# Changing an antibody Fv against a nuclease domain

The target was the Phage-Barnase-EndoU-ColicinE5/D-RelE like nuclease 3 domain-containing protein from Bacteria candidate phyla.

Target sequence: MVLTMDVQIDIKEVTIEFNEEKNLLLKETRKISFDEIIEAIDKNQILDDIEHRDKKRYLQQKILVVRVKNYVYAILYVRDKKRGVIFLKTIYPSRVLTKKYIK

Starting Fv, numbered sequentially along each chain: VH: QVQLVQSGAEVKKPGSSVKVSCKASGGNFSSLSISWVRQAPGQGLEYLGWINSYLDLAKYNEKFKGRVTITADKSTSTAYMELSSLRSEDTAVYYCARLVNTKPGTSEVDFYWGQGTMVTVSS VL: DVVMTQSPLSLPVTLGQPASISCRSSQSLQRFVGNTELYWFQQRPGQSPRRLIYKASNRFSGVPDRFSGSGSGTDFTLKISRVEAEDVGVYYCMQTLHHPWTFGQGTKLEIK

Structure prediction before any mutation:
Amino acid sequence: MVLTMDVQIDIKEVTIEFNEEKNLLLKETRKISFDEIIEAIDKNQILDDIEHRDKKRYLQQKILVVRVKNYVYAILYVRDKKRGVIFLKTIYPSRVLTKKYIK
Amino acid sequence: QVQLVQSGAEVKKPGSSVKVSCKASGGNFSSLSISWVRQAPGQGLEYLGWINSYLDLAKYNEKFKGRVTITADKSTSTAYMELSSLRSEDTAVYYCARLVNTKPGTSEVDFYWGQGTMVTVSS
Amino acid sequence: DVVMTQSPLSLPVTLGQPASISCRSSQSLQRFVGNTELYWFQQRPGQSPRRLIYKASNRFSGVPDRFSGSGSGTDFTLKISRVEAEDVGVYYCMQTLHHPWTFGQGTKLEIK
């Protein structure tokens, strides 16, 4: 397996926050948690960081593309500049992104 | 490979400001992340704050938030720390530092220190 | 703020003998298994700090294997298996899990 090497996304030191109730819901309904995403980020498994295509509905929201094991997830997040943190809003498993980044 | 090169020593009067630069080389600088730490003579290390140029975020030690401003210039791969309203107890060596990931699929990191910038505050 | 407490603050050691430095944090430094945000640095006289140990137990590249780190939660130890003359200096622990990042007071290692 070959990871993309042209961009090193350096958010290691950034405080990451999330809603714990949402985290439990994601674990139950999508079999993935923010904790697993944070662990993958710690292991340098961020594959991309992209803008949300519907900026009108999702103003200032961005998407981290993260690999967890053999699957790729899209993590919707926002920046909180006043507190110097990023806030993870939700996780989407992505068949399209998995096919794009994992062979 | 990664090197952090800081601006030269400064002598300042009380009440003035100082701005220390930290230029990073040997890596991808669209995602520059730099921390600032100081060390008064004969004392330990004290964290001032941090900037991440990729996320356009900065965060400060509350002890210094009113007097410390940390910025970055992505085009020159340079971070800056400015300390205002200087007093004699601000006499210290000021360091920049950078924590980076090194290997995909591992938790391996590297940590680089700048050479330090002596700031002396005296009348 | 997380308080980092080192012990001892002064450590005279006979050349070739082992040395052990303790660091205790006022809060856990573990976010999840395998992520303990505790670092060790060495500062030789007149120099910038230099890296030794990351994430409690991992040596940075180029650090001699006589240096080892251990511990979890709130209790951490740096060990030097056989002290050499070049090991003289001050050793600091640092945590990065909780903002602001904080350092121990330092442990000054000297040859007897």
């Amino acid at each position: 397996m070959v990871l993309t090497m042209d961009v090193q996304i350096d958010i290691k030191e950034v405080t990451i926050e999330f809603n714990e109730e949402k985290n439990l819901l994601l674990k139950e309904t999508r079999k993935i948690s923010f904790d697993e995403i944070i662990e993958a980020i710690d292991k340098n498994q961020i594959l991309d960081d992209i803008e949300h295509r519907d900026k009108k509905r999702y103003l200032q929201q961005k998407i981290l593309v993260v690999r967890v094991k053999n699957y790729v997830y899209a993590i919707l997040y926002v920046r909180d500049k006043k507190r110097g943190v990023i806030f993870l809003k939700t996780i989407y498993p992505s068949r399209v992104l998995t096919k794009k980044y994992i062979k | 490979q990664v090197q952090l090169v800081q601006s030269g020593a400064e002598v300042k009067k009380p009440g003035s400001s100082v701005k220390v630069s930290c230029k990073a080389s040997g890596g991808n600088f669209s995602s520059l992340s730099i921390s600032w730490v100081r060390q008064a003579p004969g004392q330990g290390l004290e964290y001032l704050g941090w900037i991440n140029s990729y996320l356009d975020l900065a965060k400060y030690n509350e002890k210094f938030k009113g007097r410390v401003t940390i910025t970055a210039d992505k085009s020159t791969s340079t971070a800056y720390m400015e300390l205002s309203s200087l007093r004699s107890e601000d006499t210290a060596v000021y360091y920049c530092a950078r924590l980076v990931n090194t290997k995909p699929g591992t938790s391996e990191v590297d940590f680089y220190w700048g050479q330090g910038t002596m700031v002396t505050v005296s009348s | 703020d997380v308080v980092m407490t080192q012990s001892p603050l002064s450590l005279p050691v006979t050349l070739g003998q082992p040395a052990s430095i303790s660091c205790r944090s006022s809060q856990s430094l573990q976010r999840f298994v395998g992520n303990t945000e505790l670092y060790w640095f060495q500062q030789r006289p007149g120099q910038s700090p230099r890296r030794l140990i990351y994430k409690a137990s991992n040596r940075f590249s180029g650090v001699p294997d006589r240096f080892s780190g251990s511990g979890s939660g709130t209790d951490f130890t740096l060990k030097i298996s056989r002290v050499e003359a070049e090991d003289v200096g001050v050793y600091y622990c640092m945590q990065t899990l909780h903002h602001p990042w904080t350092f121990g007071q330092g442990t000054k290692l000297e040859i007897k």

Every structure and every effect described here came from computational prediction, and none was measured.

## 1. Heavy-chain N28→F/D56→Q

Heavy-chain N28 had grazed target D6, V7 and Q8, while heavy-chain D56 had formed a salt bridge with target K81. With both replaced, the variant scored level with the starting design, which remained the current lead. The antibody took a different pose, and neither new residue held a steady contact. The shift made the value of the lost salt bridge hard to judge.

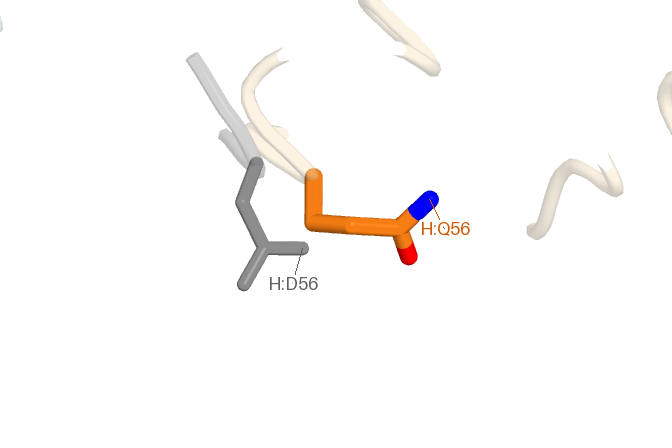
Heavy-chain D56→Q, with the old side chain overlaid in gray and the new one in orange; target residues, blue in other close-ups, are too distant to appear. Dashes in these pictures mark polar contacts in a single prediction; a bond that most other predictions lack is treated as absent in the text.

## 2. Heavy-chain Y54→F

The tyrosine had rested against target I9 and D49 and hydrogen-bonded to D49. Removing its hydroxyl left predicted binding about the same, and the change was not kept. Phenylalanine preserved the packing, and heavy-chain W50 gained a hydrogen bond to the backbone of target E13, perhaps offsetting the one lost.

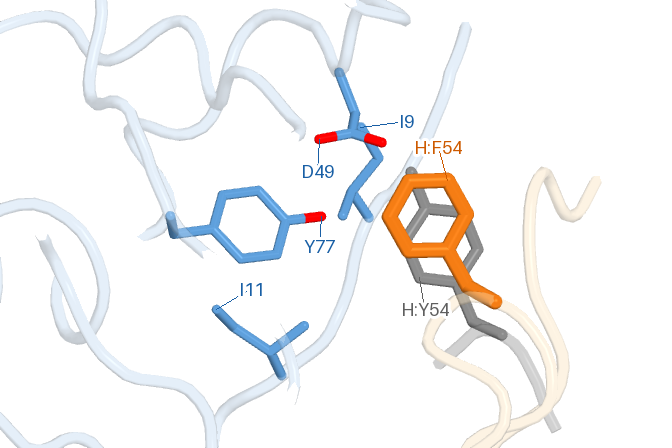
Heavy-chain Y54→F beside target I9, I11, D49 and Y77.

## 3. Light-chain F32→N

In CDR-L1, F32 had lain against target E39 and D42. The asparagine variant was a far poorer predicted binder and was dropped. It could not be placed reliably on the target, so its contacts were unknown. A short, neutral amide may have been unable to replace the ring's broad contact with this acidic surface.

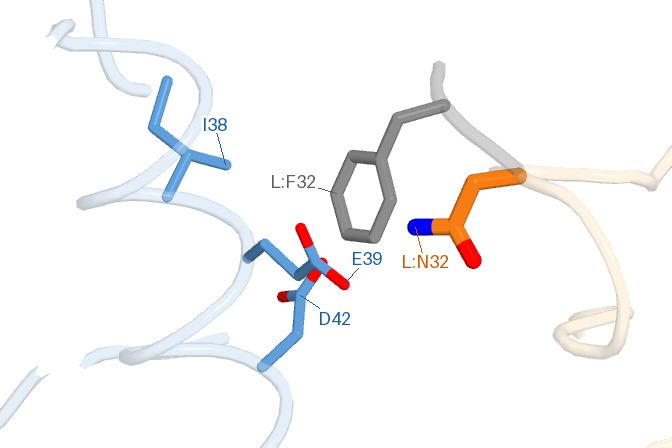
Light-chain F32→N with target I38, E39 and D42.

## 4. Heavy-chain A58→E/light-chain F32→R

Heavy-chain A58 had only brushed target K81 and G84, and light-chain F32 had covered target E39 and D42. The pair scored above the starting design and became the current lead. Light-chain R32 formed salt bridges with target E20 and D35, and neighbouring V33 gained contact with that aspartate. Heavy-chain E58 hardly reached target G84, and heavy-chain L57 lost contact with target V85. Matching a long, positive side chain to an acidic patch was the likeliest benefit, although neither change was tested alone.

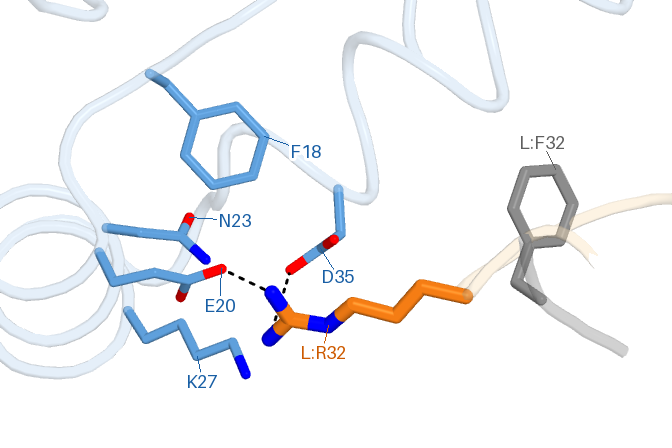
Light-chain F32→R, overlaid in the new pose, with target F18, E20, N23, K27 and D35.

## 5. Heavy-chain S33→D/light-chain K55→R

Heavy-chain S33 had hydrogen-bonded to target E13. Light-chain K55 had paired with target D42 while sitting near the like charge of target K12. The variant scored on a par with the current lead and was set aside. Heavy-chain D33 only skimmed target D10 and E13, whereas light-chain R55 reproduced both the lysine's attraction and its repulsion, probably leaving that balance intact.

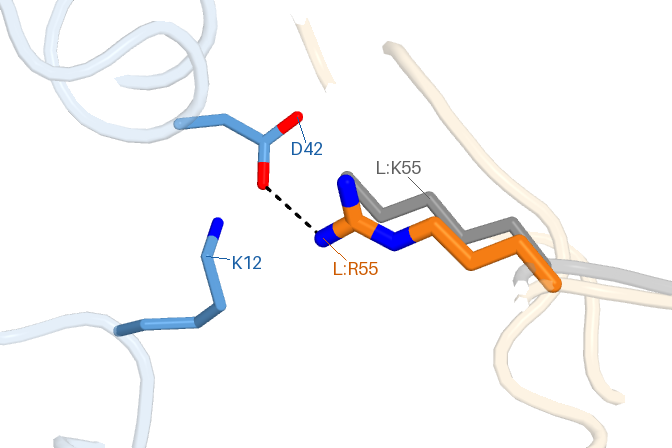
Light-chain K55→R near target K12 and D42.

## 6. Heavy-chain F29→W

F29, in CDR-H1, had leaned on target Q8. Enlarging the ring made no appreciable difference to the prediction, so phenylalanine stayed. Tryptophan found no lasting partner, while heavy-chain K59 picked up contact with target G84. The lost packing was apparently minor or compensated.

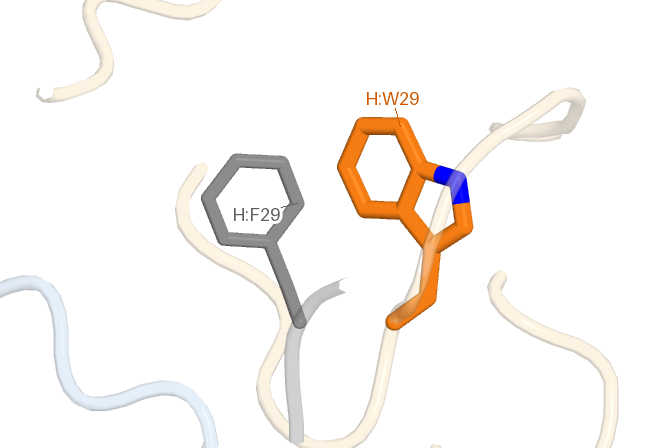
Heavy-chain F29→W, overlaid in the new pose, with no target residue close enough to draw.

## 7. Heavy-chain S33→T/L99→Y

Heavy-chain S33 had supplied a hydrogen bond to target E13, and L99 in CDR-H3 had touched target K12. This variant was neither a better nor a poorer predicted binder and was not adopted. Threonine exchanged the hydrogen bond for packing, and tyrosine took over the leucine's contact. Keeping the same partners may explain the tolerance.

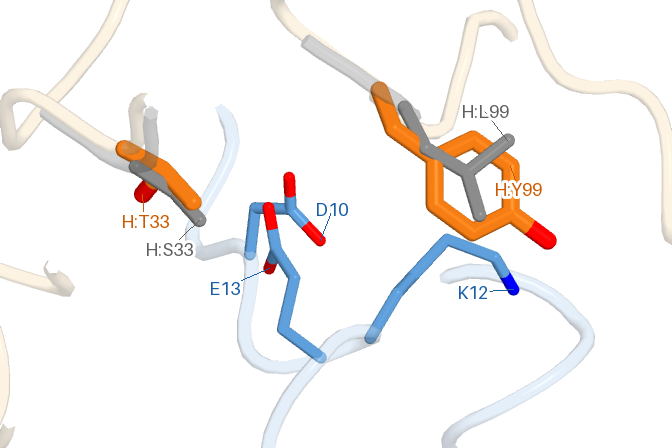
Heavy-chain S33→T/L99→Y with target D10, K12 and E13.

## 8. Light-chain T36→S

T36, in CDR-L1, had made no persistent contact with the target. The serine variant scored alongside the current lead, which was retained. Serine made no steady contact either, so the missing methyl group probably mattered little to the interface.

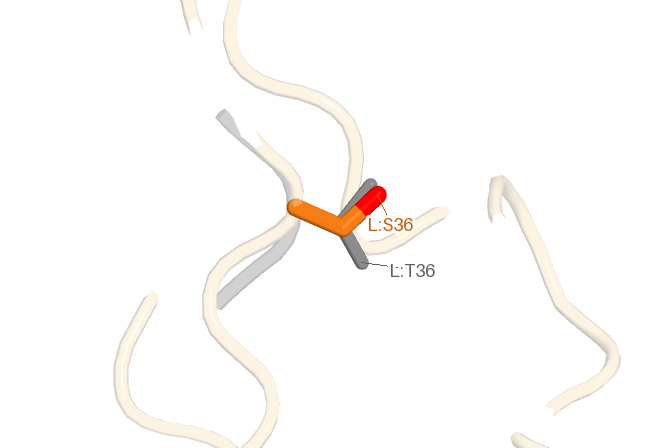
Light-chain T36→S, with no target residue within drawing range.

## 9. Heavy-chain S30→G

S30 had touched target V7 and hydrogen-bonded to the backbone of target Q8 through both its side chain and its own backbone. Predicted binding held steady, and the change was not carried forward. Glycine kept the bond between backbones, which needs no side chain and may have sufficed. Heavy-chain Y54 also gained contact with target I11.

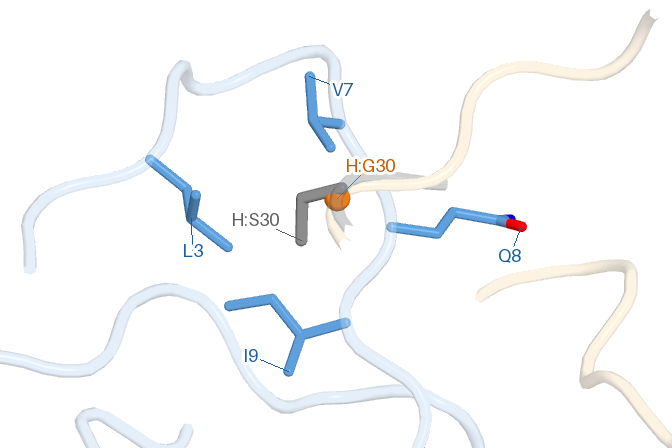
Heavy-chain S30→G beside target L3, V7, Q8 and I9.

## 10. Heavy-chain Y54→F

The change from step 2 returned, now in a design carrying the pair from step 4. The tyrosine had still contacted target I9 and D49, with a hydrogen bond to the latter. This time the variant was a better predicted binder and became the current lead. Phenylalanine nestled against target I9, I11, D49 and L64, and heavy-chain D56 gained a salt bridge with target R79. Without the hydroxyl, the ring apparently settled further into a hydrophobic patch. It had not done so earlier, suggesting that the benefit depended on the rest of the design.

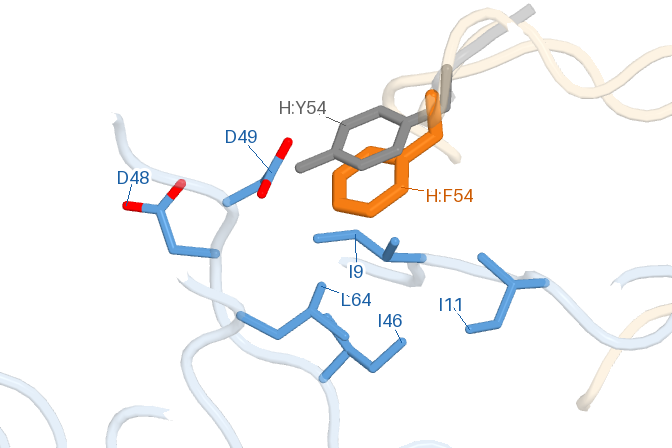
Heavy-chain Y54→F among target I9, I11, I46, D48, D49 and L64.

## 11. Heavy-chain F54→V

The new ring had been in contact with target I9, I11, D49 and L64. Valine scored about even with it, and phenylalanine remained. The smaller residue reached only target I9 and D49, while heavy-chain N28 and F29 lost contacts with target Q8. A nonpolar side chain may have been enough, but the contacts did not explain why these losses cost so little.

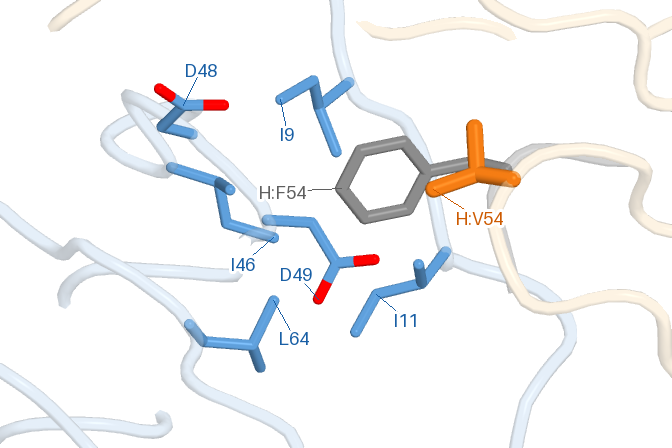
Heavy-chain F54→V with target I9, I11, I46, D48, D49 and L64.

## 12. Heavy-chain L57→F/S107→N

Heavy-chain L57 had sat against target R79, K81 and G84, and S107 in CDR-H3 had hydrogen-bonded to target D42. Together the changes scored far below the current lead and were discarded. Phenylalanine additionally reached target V14, V85 and I86, while asparagine gave up the hydrogen bond and touched target K43. Heavy-chain N28 and F29 lost contacts with target Q8, and heavy-chain N52 with target V14. The bulkier ring may have displaced other parts of the interface, though its effect was not isolated.

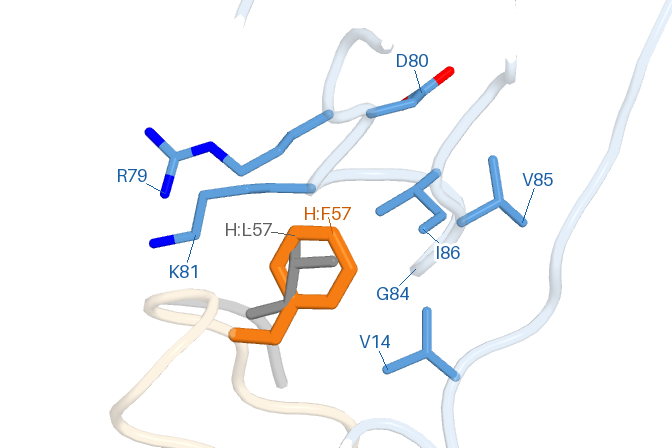
Heavy-chain L57→F with target V14, R79, K81, G84, V85 and I86.

## 13. Heavy-chain N28→M

In the current lead, N28 had hydrogen-bonded to the backbone of target D6 and Q8. Methionine gave a comparable predicted binder and was not retained. It lost both bonds and lay against target D6, suggesting that these bonds were replaceable.

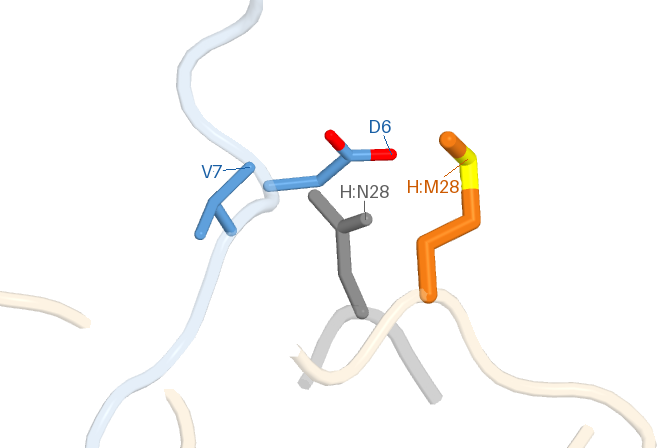
Heavy-chain N28→M near target D6 and V7.

## 14. Light-chain V33→P

V33 had rested on target D35 and E39. Proline scored below the current lead, so valine stayed. The new residue had no stable contact, and adjacent light-chain R32 lost its salt bridges to target E20 and D35, touching E39 instead. Proline's restricted backbone probably reshaped the loop and drew the arginine away from its partners.

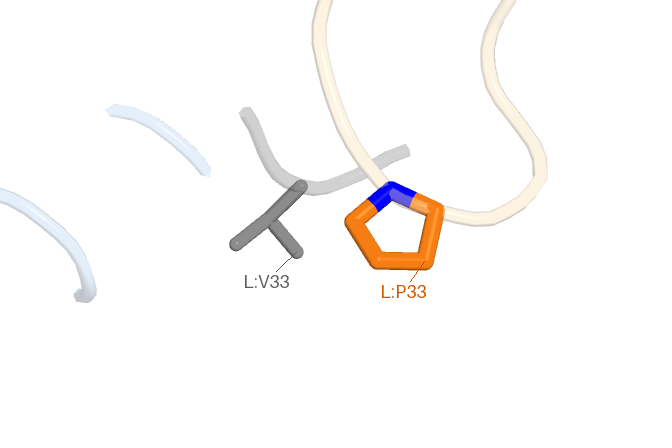
Light-chain V33→P, overlaid in the new pose, with no target residue near enough to show.

## 15. Heavy-chain L55→H/V109→I

Heavy-chain L55 had fitted against target I11, V14 and Y77, with its backbone hydrogen-bonded to target R79. Heavy-chain V109 had touched target K12. The result was a much poorer predicted binder, and the current lead stood. No dependable pose emerged. Placing polar histidine in a hydrophobic patch seemed a likelier cause than adding one carbon to valine, but the two changes were not separated.

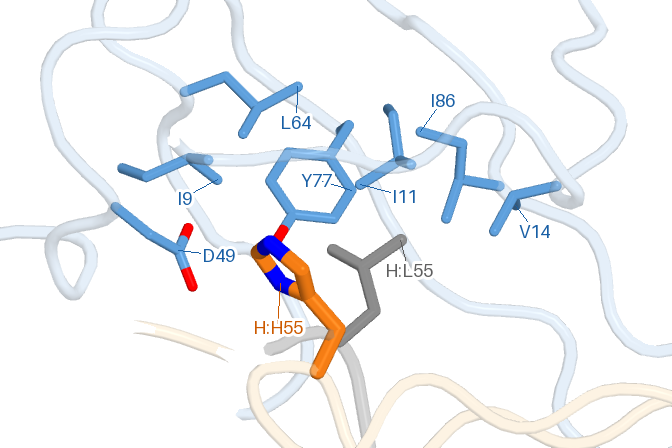
Heavy-chain L55→H, overlaid on the earlier pose, among target I9, I11, V14, L64, Y77 and I86.

## 16. Heavy-chain S107→K

The serine had formed a hydrogen bond with target D42. With lysine, the design scored much as before, and the change was left out. Like asparagine in step 12, lysine lost that bond and touched target K43. The bond therefore looked dispensable, which pointed indirectly to heavy-chain L57→F as the cause of that earlier drop.

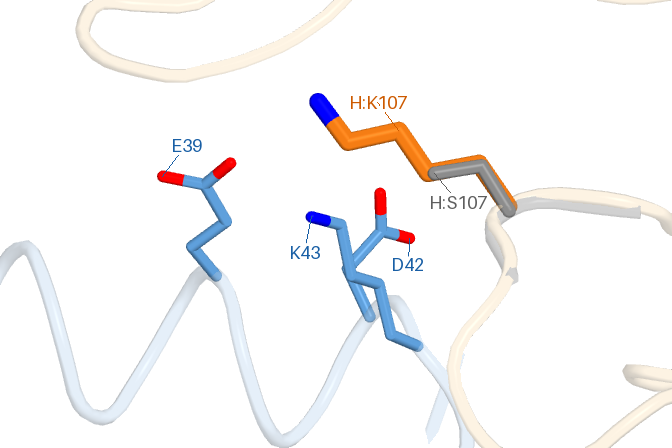
Heavy-chain S107→K beside target E39, D42 and K43.

## 17. Light-chain G34→R

G34, in CDR-L1, had lacked any consistent target contact. Arginine made the design a better predicted binder, and it became the current lead. The side chain hydrogen-bonded to the backbone of target I11 and V14, lay along I16, I38 and D42, and formed a salt bridge with D42. Light-chain K55 lost its own bridge to that aspartate, but two like-charge pairings also disappeared: light-chain E37 with target D42, and light-chain K55 with target K12. Heavy-chain N28 and N52 gained contacts with target V7 and E13, respectively. Arginine probably suited the site because its long stem supplied packing while its charged tip reached both a carboxylate and backbone carbonyls.

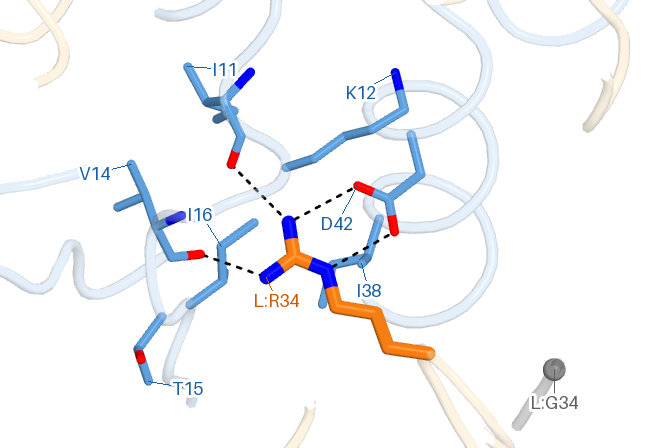
Light-chain G34→R, overlaid in the new pose, with target I11, V14, I16, I38 and D42.

## The final design and what the predictions favored

The best design carried heavy-chain Y54→F/A58→E and light-chain F32→R/G34→R. It scored far above the start, with a confidently modelled interface.

Final sequence: VH: QVQLVQSGAEVKKPGSSVKVSCKASGGNFSSLSISWVRQAPGQGLEYLGWINSFLDLEKYNEKFKGRVTITADKSTSTAYMELSSLRSEDTAVYYCARLVNTKPGTSEVDFYWGQGTMVTVSS VL: DVVMTQSPLSLPVTLGQPASISCRSSQSLQRRVRNTELYWFQQRPGQSPRRLIYKASNRFSGVPDRFSGSGSGTDFTLKISRVEAEDVGVYYCMQTLHHPWTFGQGTKLEIK

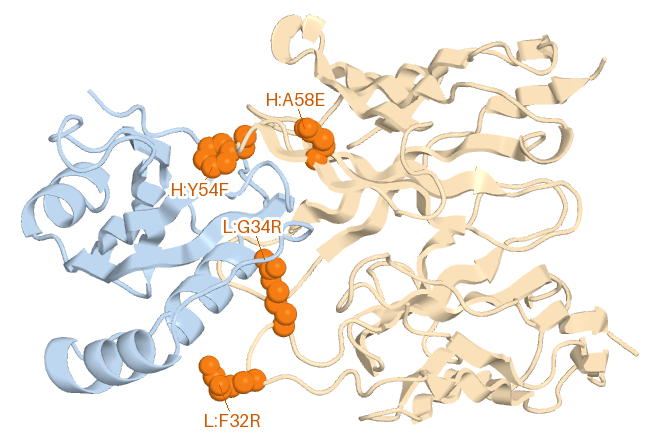
The final complex, with the target in pale blue, the binder in pale orange and the changed side chains as orange spheres.

On the light chain, the predictions favored long, positive side chains in CDR-L1: R34 for target D42 and nearby backbone, and probably R32 for target E20 and D35. Between them, light-chain V33 supplied packing and appeared to preserve the loop's shape.

On the heavy chain, they favored nonpolar residues at 54 and 55, facing the patch around target I9, I11, V14 and L64. Phenylalanine or valine served at 54, with leucine retained at 55 and 57. Heavy-chain W50 and N52 engaged target E13 and V14, heavy-chain D56 complemented target R79 and K81, and CDR-H3 met target K12, K43 and N44. Heavy-chain positions 28 to 30 tolerated the substitutions tried.

The predictions disfavored asparagine at light-chain 32 and proline at light-chain 33. Less certainly, because the changes came in pairs, they also argued against a polar residue at heavy-chain 55 and extra bulk at heavy-chain 57.